The target is a helix-turn-helix type 11 domain-containing protein from unclassified Candidatus Bathyarchaeota, possibly just one domain of it: MSTAKLKKDVLKHLQAKPLSLAELAVVMGLKEKRVFRLLRSLFEGSEIAPLRGPDGARKYRTTTEEEKEAAKKAKEGDEEIDDDEDDEEDE

The starting binder is a nanobody, numbered sequentially along its chain: QVQLQESGGGLVQAGGSLRLSCAASGSISRGSIAGWYRQAPGKQRELVAVIFIAGPFQADSVKGRFTISRDNAKNTVYLQMDSLRPEDTAVYYCNAEDFDDDDASYWGQGTQVTVSS

Computed backbone of the complex, before any changes:
């Protein structure tokens, strides 16, 4: 089964509500290691983000359009500016 | 191991402003997730704002009034709180996490913010 299809399935499940790694693994019928690699790839692509529930468990949510826009701007800035360290120091 | 220390809380009149600071004693990578949560008496802890490589995000209840930012050179995350309301009264907690280790969640001890009417 393709990684692209599995990523779409992860997003579909998370769109309904935030889920933990264990919960995602169960609903997808996959091992937690495999699901985590999908989540990591989605996180690097700014498609998901973690959050802490009231019980302290990490869950994952889909990102908002505002978050995706901010990530796109940050990526363009990195591409345009070799010295992104300046942002850390200059303000 | 990361240790977090909040400061800047206190008592303020409604309509006033406060700036919370969260200083980290360990290295916080550029890709780390940092945020602010708050807990009012008798309520569950709730997300206020987070910041990560995708930029800042604020909860709807504080959008336009609170601004999260970070200074990576100083290893510090800030929460600027403007137009404060009595319902913002809570203990505010700083949080930092590494995505790759979901057991590595670091919290400060909290700082009290009290907004008088």

The site has a hydrophobic patch formed by the target's F36, L39, F43, I48, P50 and Y60. Around it lie the basic R40, R52 and R58, while S46 leads toward a helix carrying E66 and E67. Every structure and outcome here comes from a prediction model, and none is a measurement of binding.

At the outset, the binder's F99 in CDR3 sits in that patch, with E97 and D100 pairing with the arginines. In CDR2, F52 rests against the target's F43 and A49. This is our first reference, and each design is built on, and compared with, the best so far.

We begin with the binder edits A54G/E97D/F99D, and predicted affinity falls sharply. The model cannot place this binder with confidence, so we reason from the old contacts. A54 in CDR2 only grazes the target, but E97 forms salt bridges with R52 and R58, which a shorter aspartate may struggle to reach. F99D also offers a charge to a hydrophobic patch, where shedding water is costly.

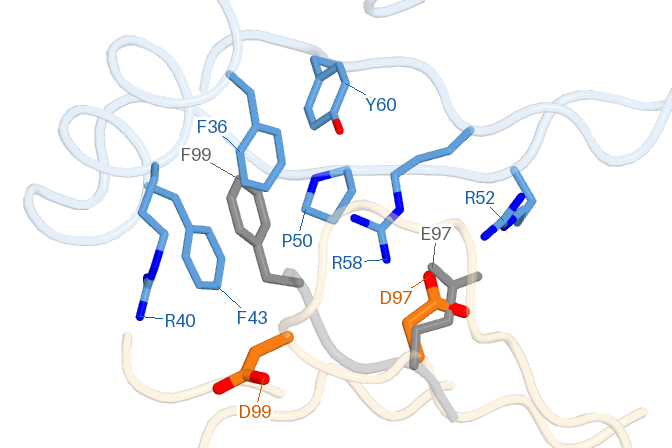
F99D and E97D laid onto the reference pose near target F43, P50, R52 and R58, with old side chains gray, new ones orange and target residues blue. Throughout, dashed lines are the polar contacts of just the one model drawn; only those that persist from model to model count as bonds in the text.

Design 2, F99N/S105E, is far less likely to bind, by the model. Again there is no reliable placement. S105 in CDR3 only brushes the target's R52, so the likelier cause is asparagine, which is neutral but too small and polar to stand in for a phenyl ring.

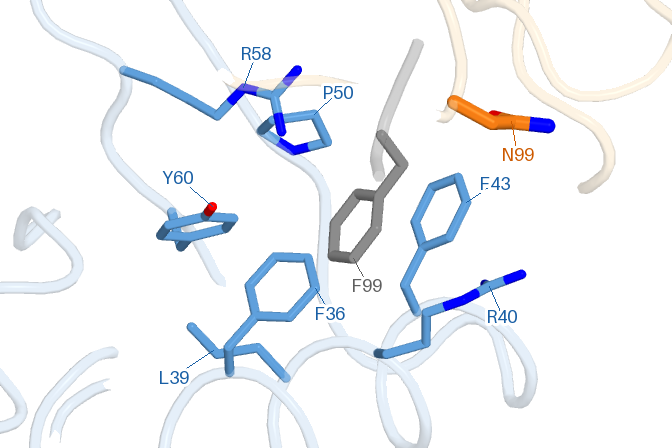
F99N laid onto the reference pose, among target F36, L39, F43 and Y60.

With D100E/D102E, both in CDR3, predicted binding is stronger. Each side chain keeps its charge and grows by one methylene. E100 preserves the salt bridge to the target's R40. E102 keeps the backbone hydrogen bond to R52 and the contact with R58, and now also touches L21 and hydrogen-bonds to Y60. That extra reach is a plausible source of the gain, although the edits come together. Both carry forward into the new reference.

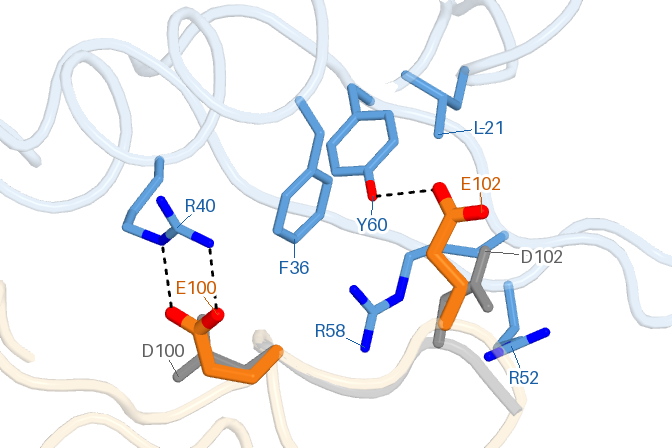
D100E and D102E beside target L21, R40, R52, R58 and Y60.

Design 4 is G31L/F52W/I53Q, and it comes out far ahead in the prediction. In CDR2, the larger ring of W52 keeps the target's F43 and A49, extends to S46, T63 and E67, and hydrogen-bonds to E67, which phenylalanine's ring cannot do. I53 hardly met the target, whereas Q53 hydrogen-bonds to S46 and the backbone of F43. Nearby, the binder's S32 takes over from I33 against F43, and A54 settles against E67.

L31 in CDR1 makes no lasting contact, so the contacts point to the CDR2 pair without proving it. All three edits stay, and this becomes the reference.

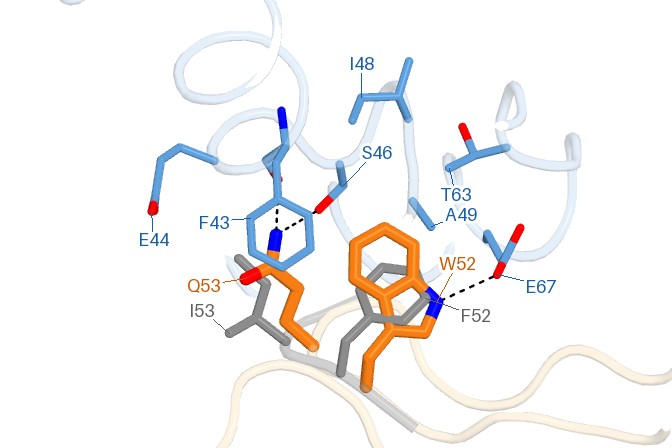
F52W and I53Q with target F43, S46, A49, T63 and E67.

Next comes W52Y/Q53Y, which is predicted to bind much more weakly. Y52 still touches the target's F43 and hydrogen-bonds to E67, but loses the packing against S46, A49, T63 and E67. Y53 lies against F43 and E44 and bonds to their backbone, giving up the bond to S46. An aromatic ring with a donor is apparently not enough here; the breadth of tryptophan may matter.

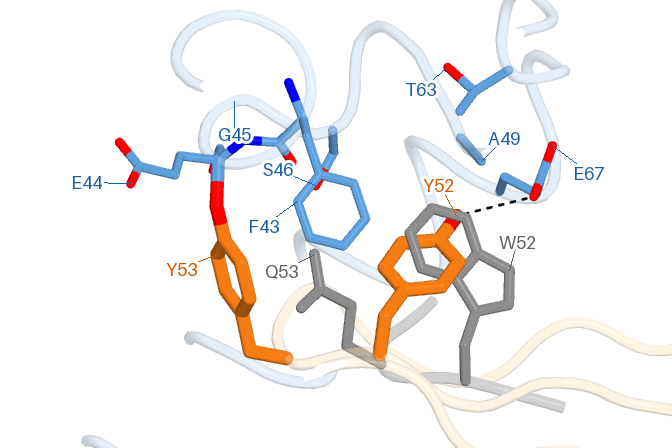
W52Y and Q53Y near target F43, E44, S46 and E67.

For A54R/F99L/E102I, predicted affinity falls a long way. R54 trades the target's E67 for S46 and A71. Leucine at 99 is hydrophobic, yet it only skims F43, P50 and R58, leaving most of the patch uncovered. I102 keeps the backbone bond to R52, which needs no particular side chain, but loses L21 and the hydrogen bond to Y60.

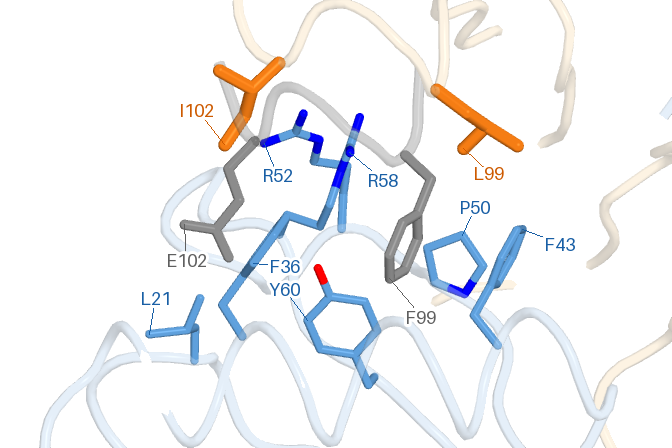
F99L and E102I with target L21, F43, P50, R58 and Y60.

Design 7, W52R/S105W, comes out far behind in the prediction. Arginine might seem a natural partner for the target's E67, but the binder's R52 retains only F43. W105 does lie against the target's R52 and G56. However, the binder moves, its framework residues Y37 and Q44 lose their hold on R52 and P54, and its D60 ends up near the like-charged E66.

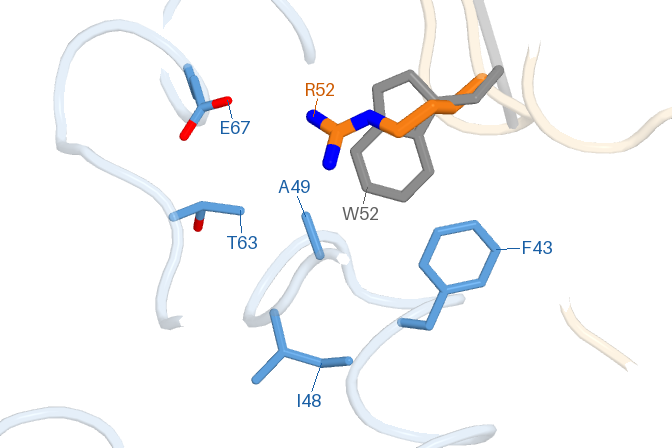
W52R near target F43, A49 and E67, with the old binder laid onto the new pose.

With A54K/E97W, the binder is much less likely to bind, by the model, and no dependable complex emerges. Tryptophan at 97 cannot form the salt bridges to the target's R52 and R58, and it may crowd them. Lysine at 54 adds length where alanine sat against E67. Either could be responsible.

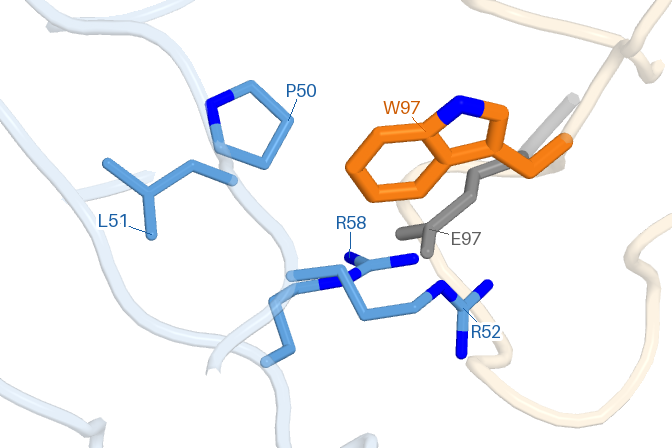
E97W beside target P50, L51, R52 and R58.

Design 9 is I33W/F99S, and predicted binding is far weaker. The small, polar S99 has no consistent partner, and the binder adopts another pose altogether. W33 in CDR1 meets the target's K17, L19 and E23, where I33 touched P50. These new contacts probably reflect a binder that has lost its anchor.

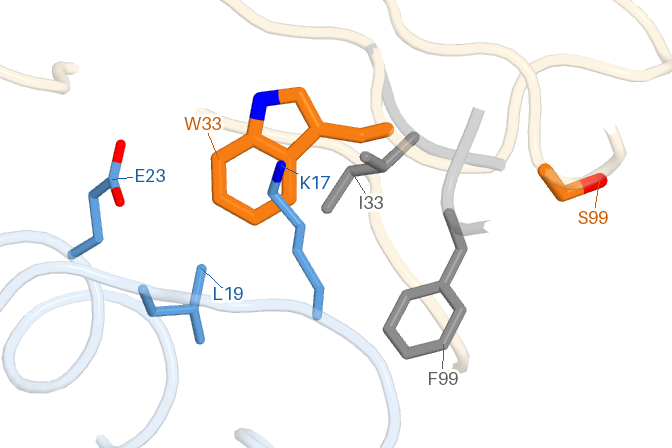
I33W and F99S with target K17, L19 and E23, the old binder laid onto the new pose.

Then we have W52K/F99V/S105W, where predicted affinity falls steeply. The model settles on no clear arrangement. A flexible lysine and a short valine replace the large rings that both contact the target's F43, which may well outweigh anything W105 offers.

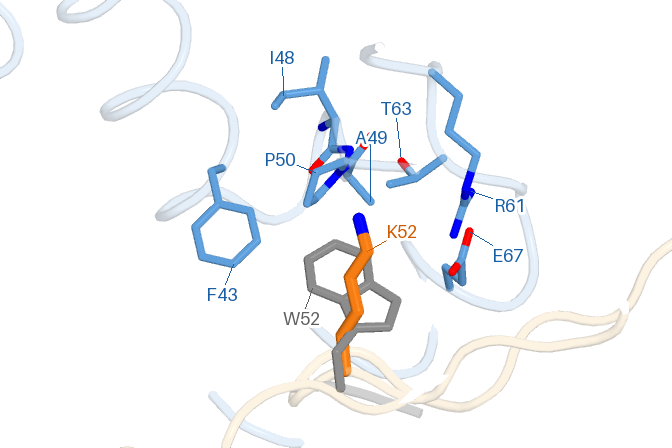
W52K laid onto the reference pose, near target F43, A49, T63 and E67.

W52M/F99M is predicted to bind far more weakly. M99 keeps the target's L39, F43, P50 and Y60 and the backbone bond to R58, but loses F36, R40 and I48. M52 holds only F43, and the neighbouring Q53 loses its hydrogen bonds. Methionine preserves the greasy character, so the result suggests that size and flat shape count too.

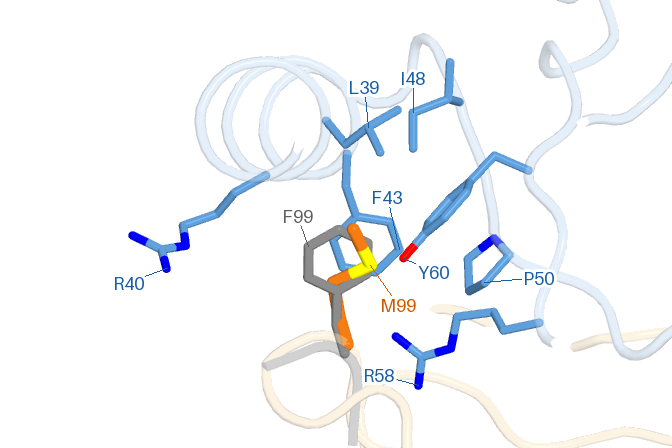
F99M among target L39, F43, P50 and Y60.

Design 12, F57V/F99K/S105A, lands far behind in the prediction, with no trustworthy pose to inspect. Valine removes the CDR2 ring that lay against the target's T64 and E67. Lysine at 99 would bring a positive charge into a hydrophobic patch flanked by R40 and R58, a likely poor match on both grounds.

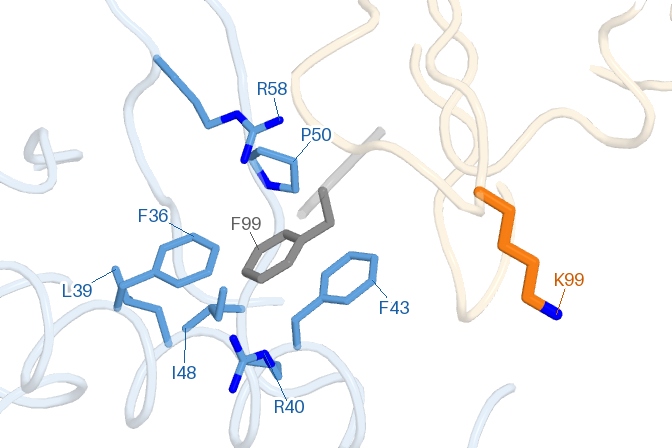
F99K laid onto the reference pose, near target F36, R40, F43 and R58.

With E97Y/F99W/E102W, predicted binding is much weaker, and the binder's position is again uncertain. CDR3 gives up two acids next to the target's R52 and R58. W99 may also be too large for the patch, though we cannot separate that from the lost charges.

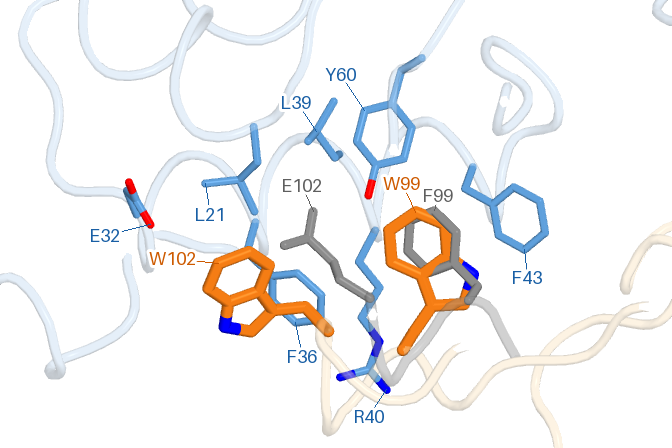
F99W and E102W with target L21, F36, F43 and Y60.

Design 14 is W52Q/F57Q, and predicted affinity falls heavily. With both CDR2 rings gone, the binder slides, and Q53 loses the target's F43 and S46. Q52 now bonds to the backbone of L14 and Q15, and Q57 to that of A16. These polar contacts apparently do not make up for the aromatic packing.

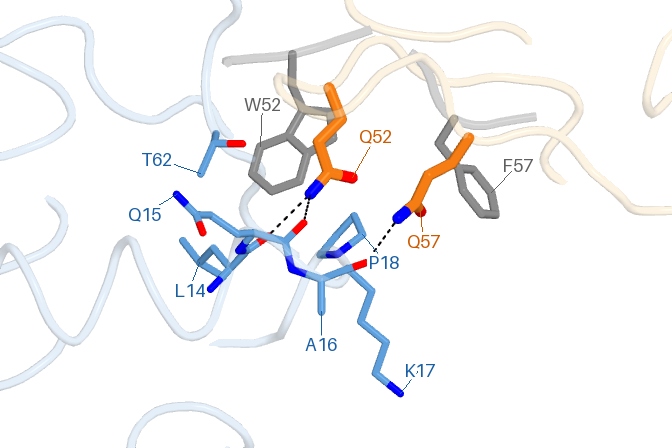
W52Q and F57Q near target L14, Q15, A16, K17 and P18, with the old binder laid onto the new pose.

A54R/S105L is less likely to bind, by the model, though the setback is more moderate. L105 gains contact with the target's R52. But R54 finds no stable partner, and the hydrogen bonds from W52 and Q53 disappear. A long side chain at 54 may be unsettling its CDR2 neighbours.

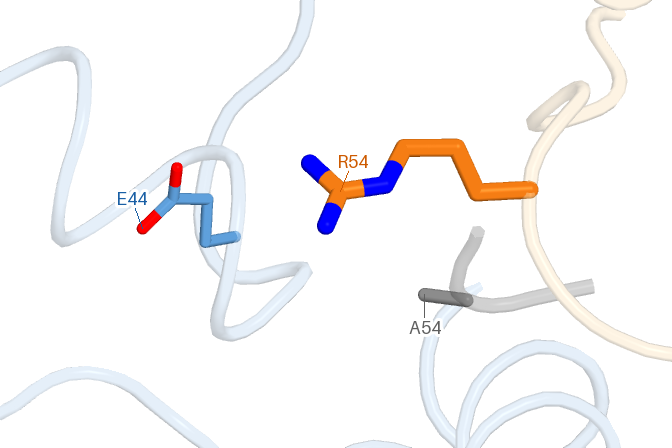
A54R near target E44, with the old binder laid onto the new pose.

Design 16, V50T/S105P, is predicted to bind more tightly. P105 rests against the target's R52, which serine only brushed. In CDR2, V50 grazed R61 and T50 has no regular contact, while the binder's D101 loses a backbone bond to R58. The contacts explain this gain poorly, since L105 and W105 also reached R52 in designs that fell behind. Proline may stiffen CDR3 in a useful shape, but neither edit is tested alone. Both pass into the new reference.

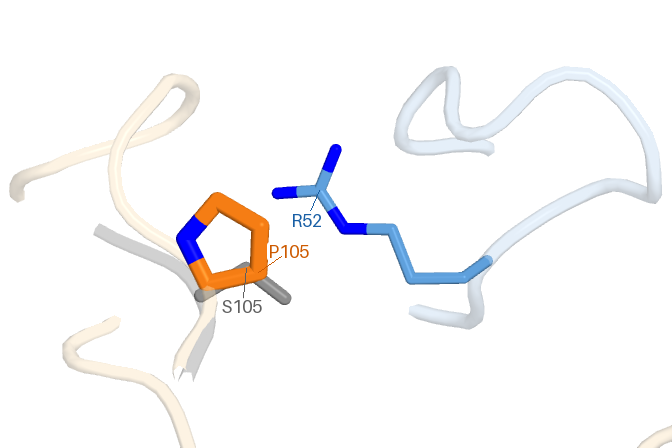
S105P beside target R52.

With F99Y/E102D, predicted affinity falls. Y99 keeps the target's F43, P50 and Y60 but loses F36, L39 and R40, perhaps because its hydroxyl suits the patch poorly. D102 forms salt bridges with R52 and R58 but gives up L21 and the bond to Y60. The added ion pairs do not rescue this combination.

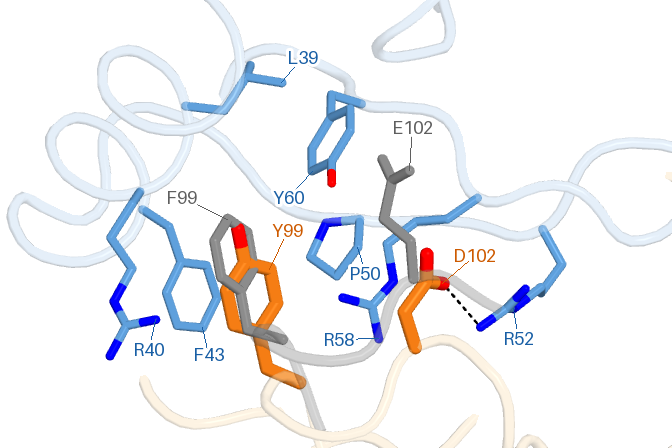
F99Y and E102D with target L39, R40, F43, R52, R58 and Y60.

The best design overall is therefore design 16, which carries G31L/V50T/F52W/I53Q/D100E/D102E/S105P. It comes out far ahead of the start in the prediction, and the model is confident of its interface: QVQLQESGGGLVQAGGSLRLSCAASGSISRLSIAGWYRQAPGKQRELVATIWQAGPFQADSVKGRFTISRDNAKNTVYLQMDSLRPEDTAVYYCNAEDFEDEDAPYWGQGTQVTVSS

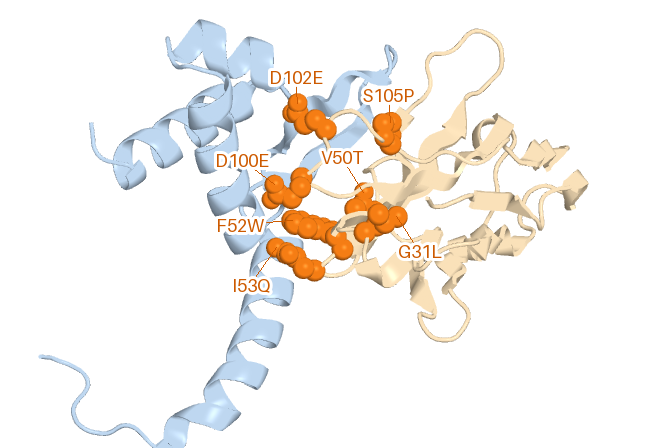
The whole final complex, with the target pale blue, the binder pale orange and side chains that differ from the start as orange spheres.

So what does this target want? The predictions favor two aromatic anchors on the binder: phenylalanine at 99 in the hydrophobic patch, and tryptophan at 52 reaching from the target's F43 to E67. Every design that replaces either one falls behind, although always with other edits alongside.

Around these anchors, the model favors glutamates at binder positions 97 and 100 to pair with the target's arginines, and at 102 to reach L21 and Y60. CDR2 does best with a hydrogen-bonding glutamine at 53, a small alanine at 54 and the ring of F57. Proline at 105 joins the framework's Y37 and W107 against the target's R52, though its own contribution is uncertain.

The predictions argue against charged, polar or aliphatic substitutes for the anchors, against even close aromatic relatives, against long basic side chains at 54, and against trading the CDR3 acids for bulky hydrophobic residues.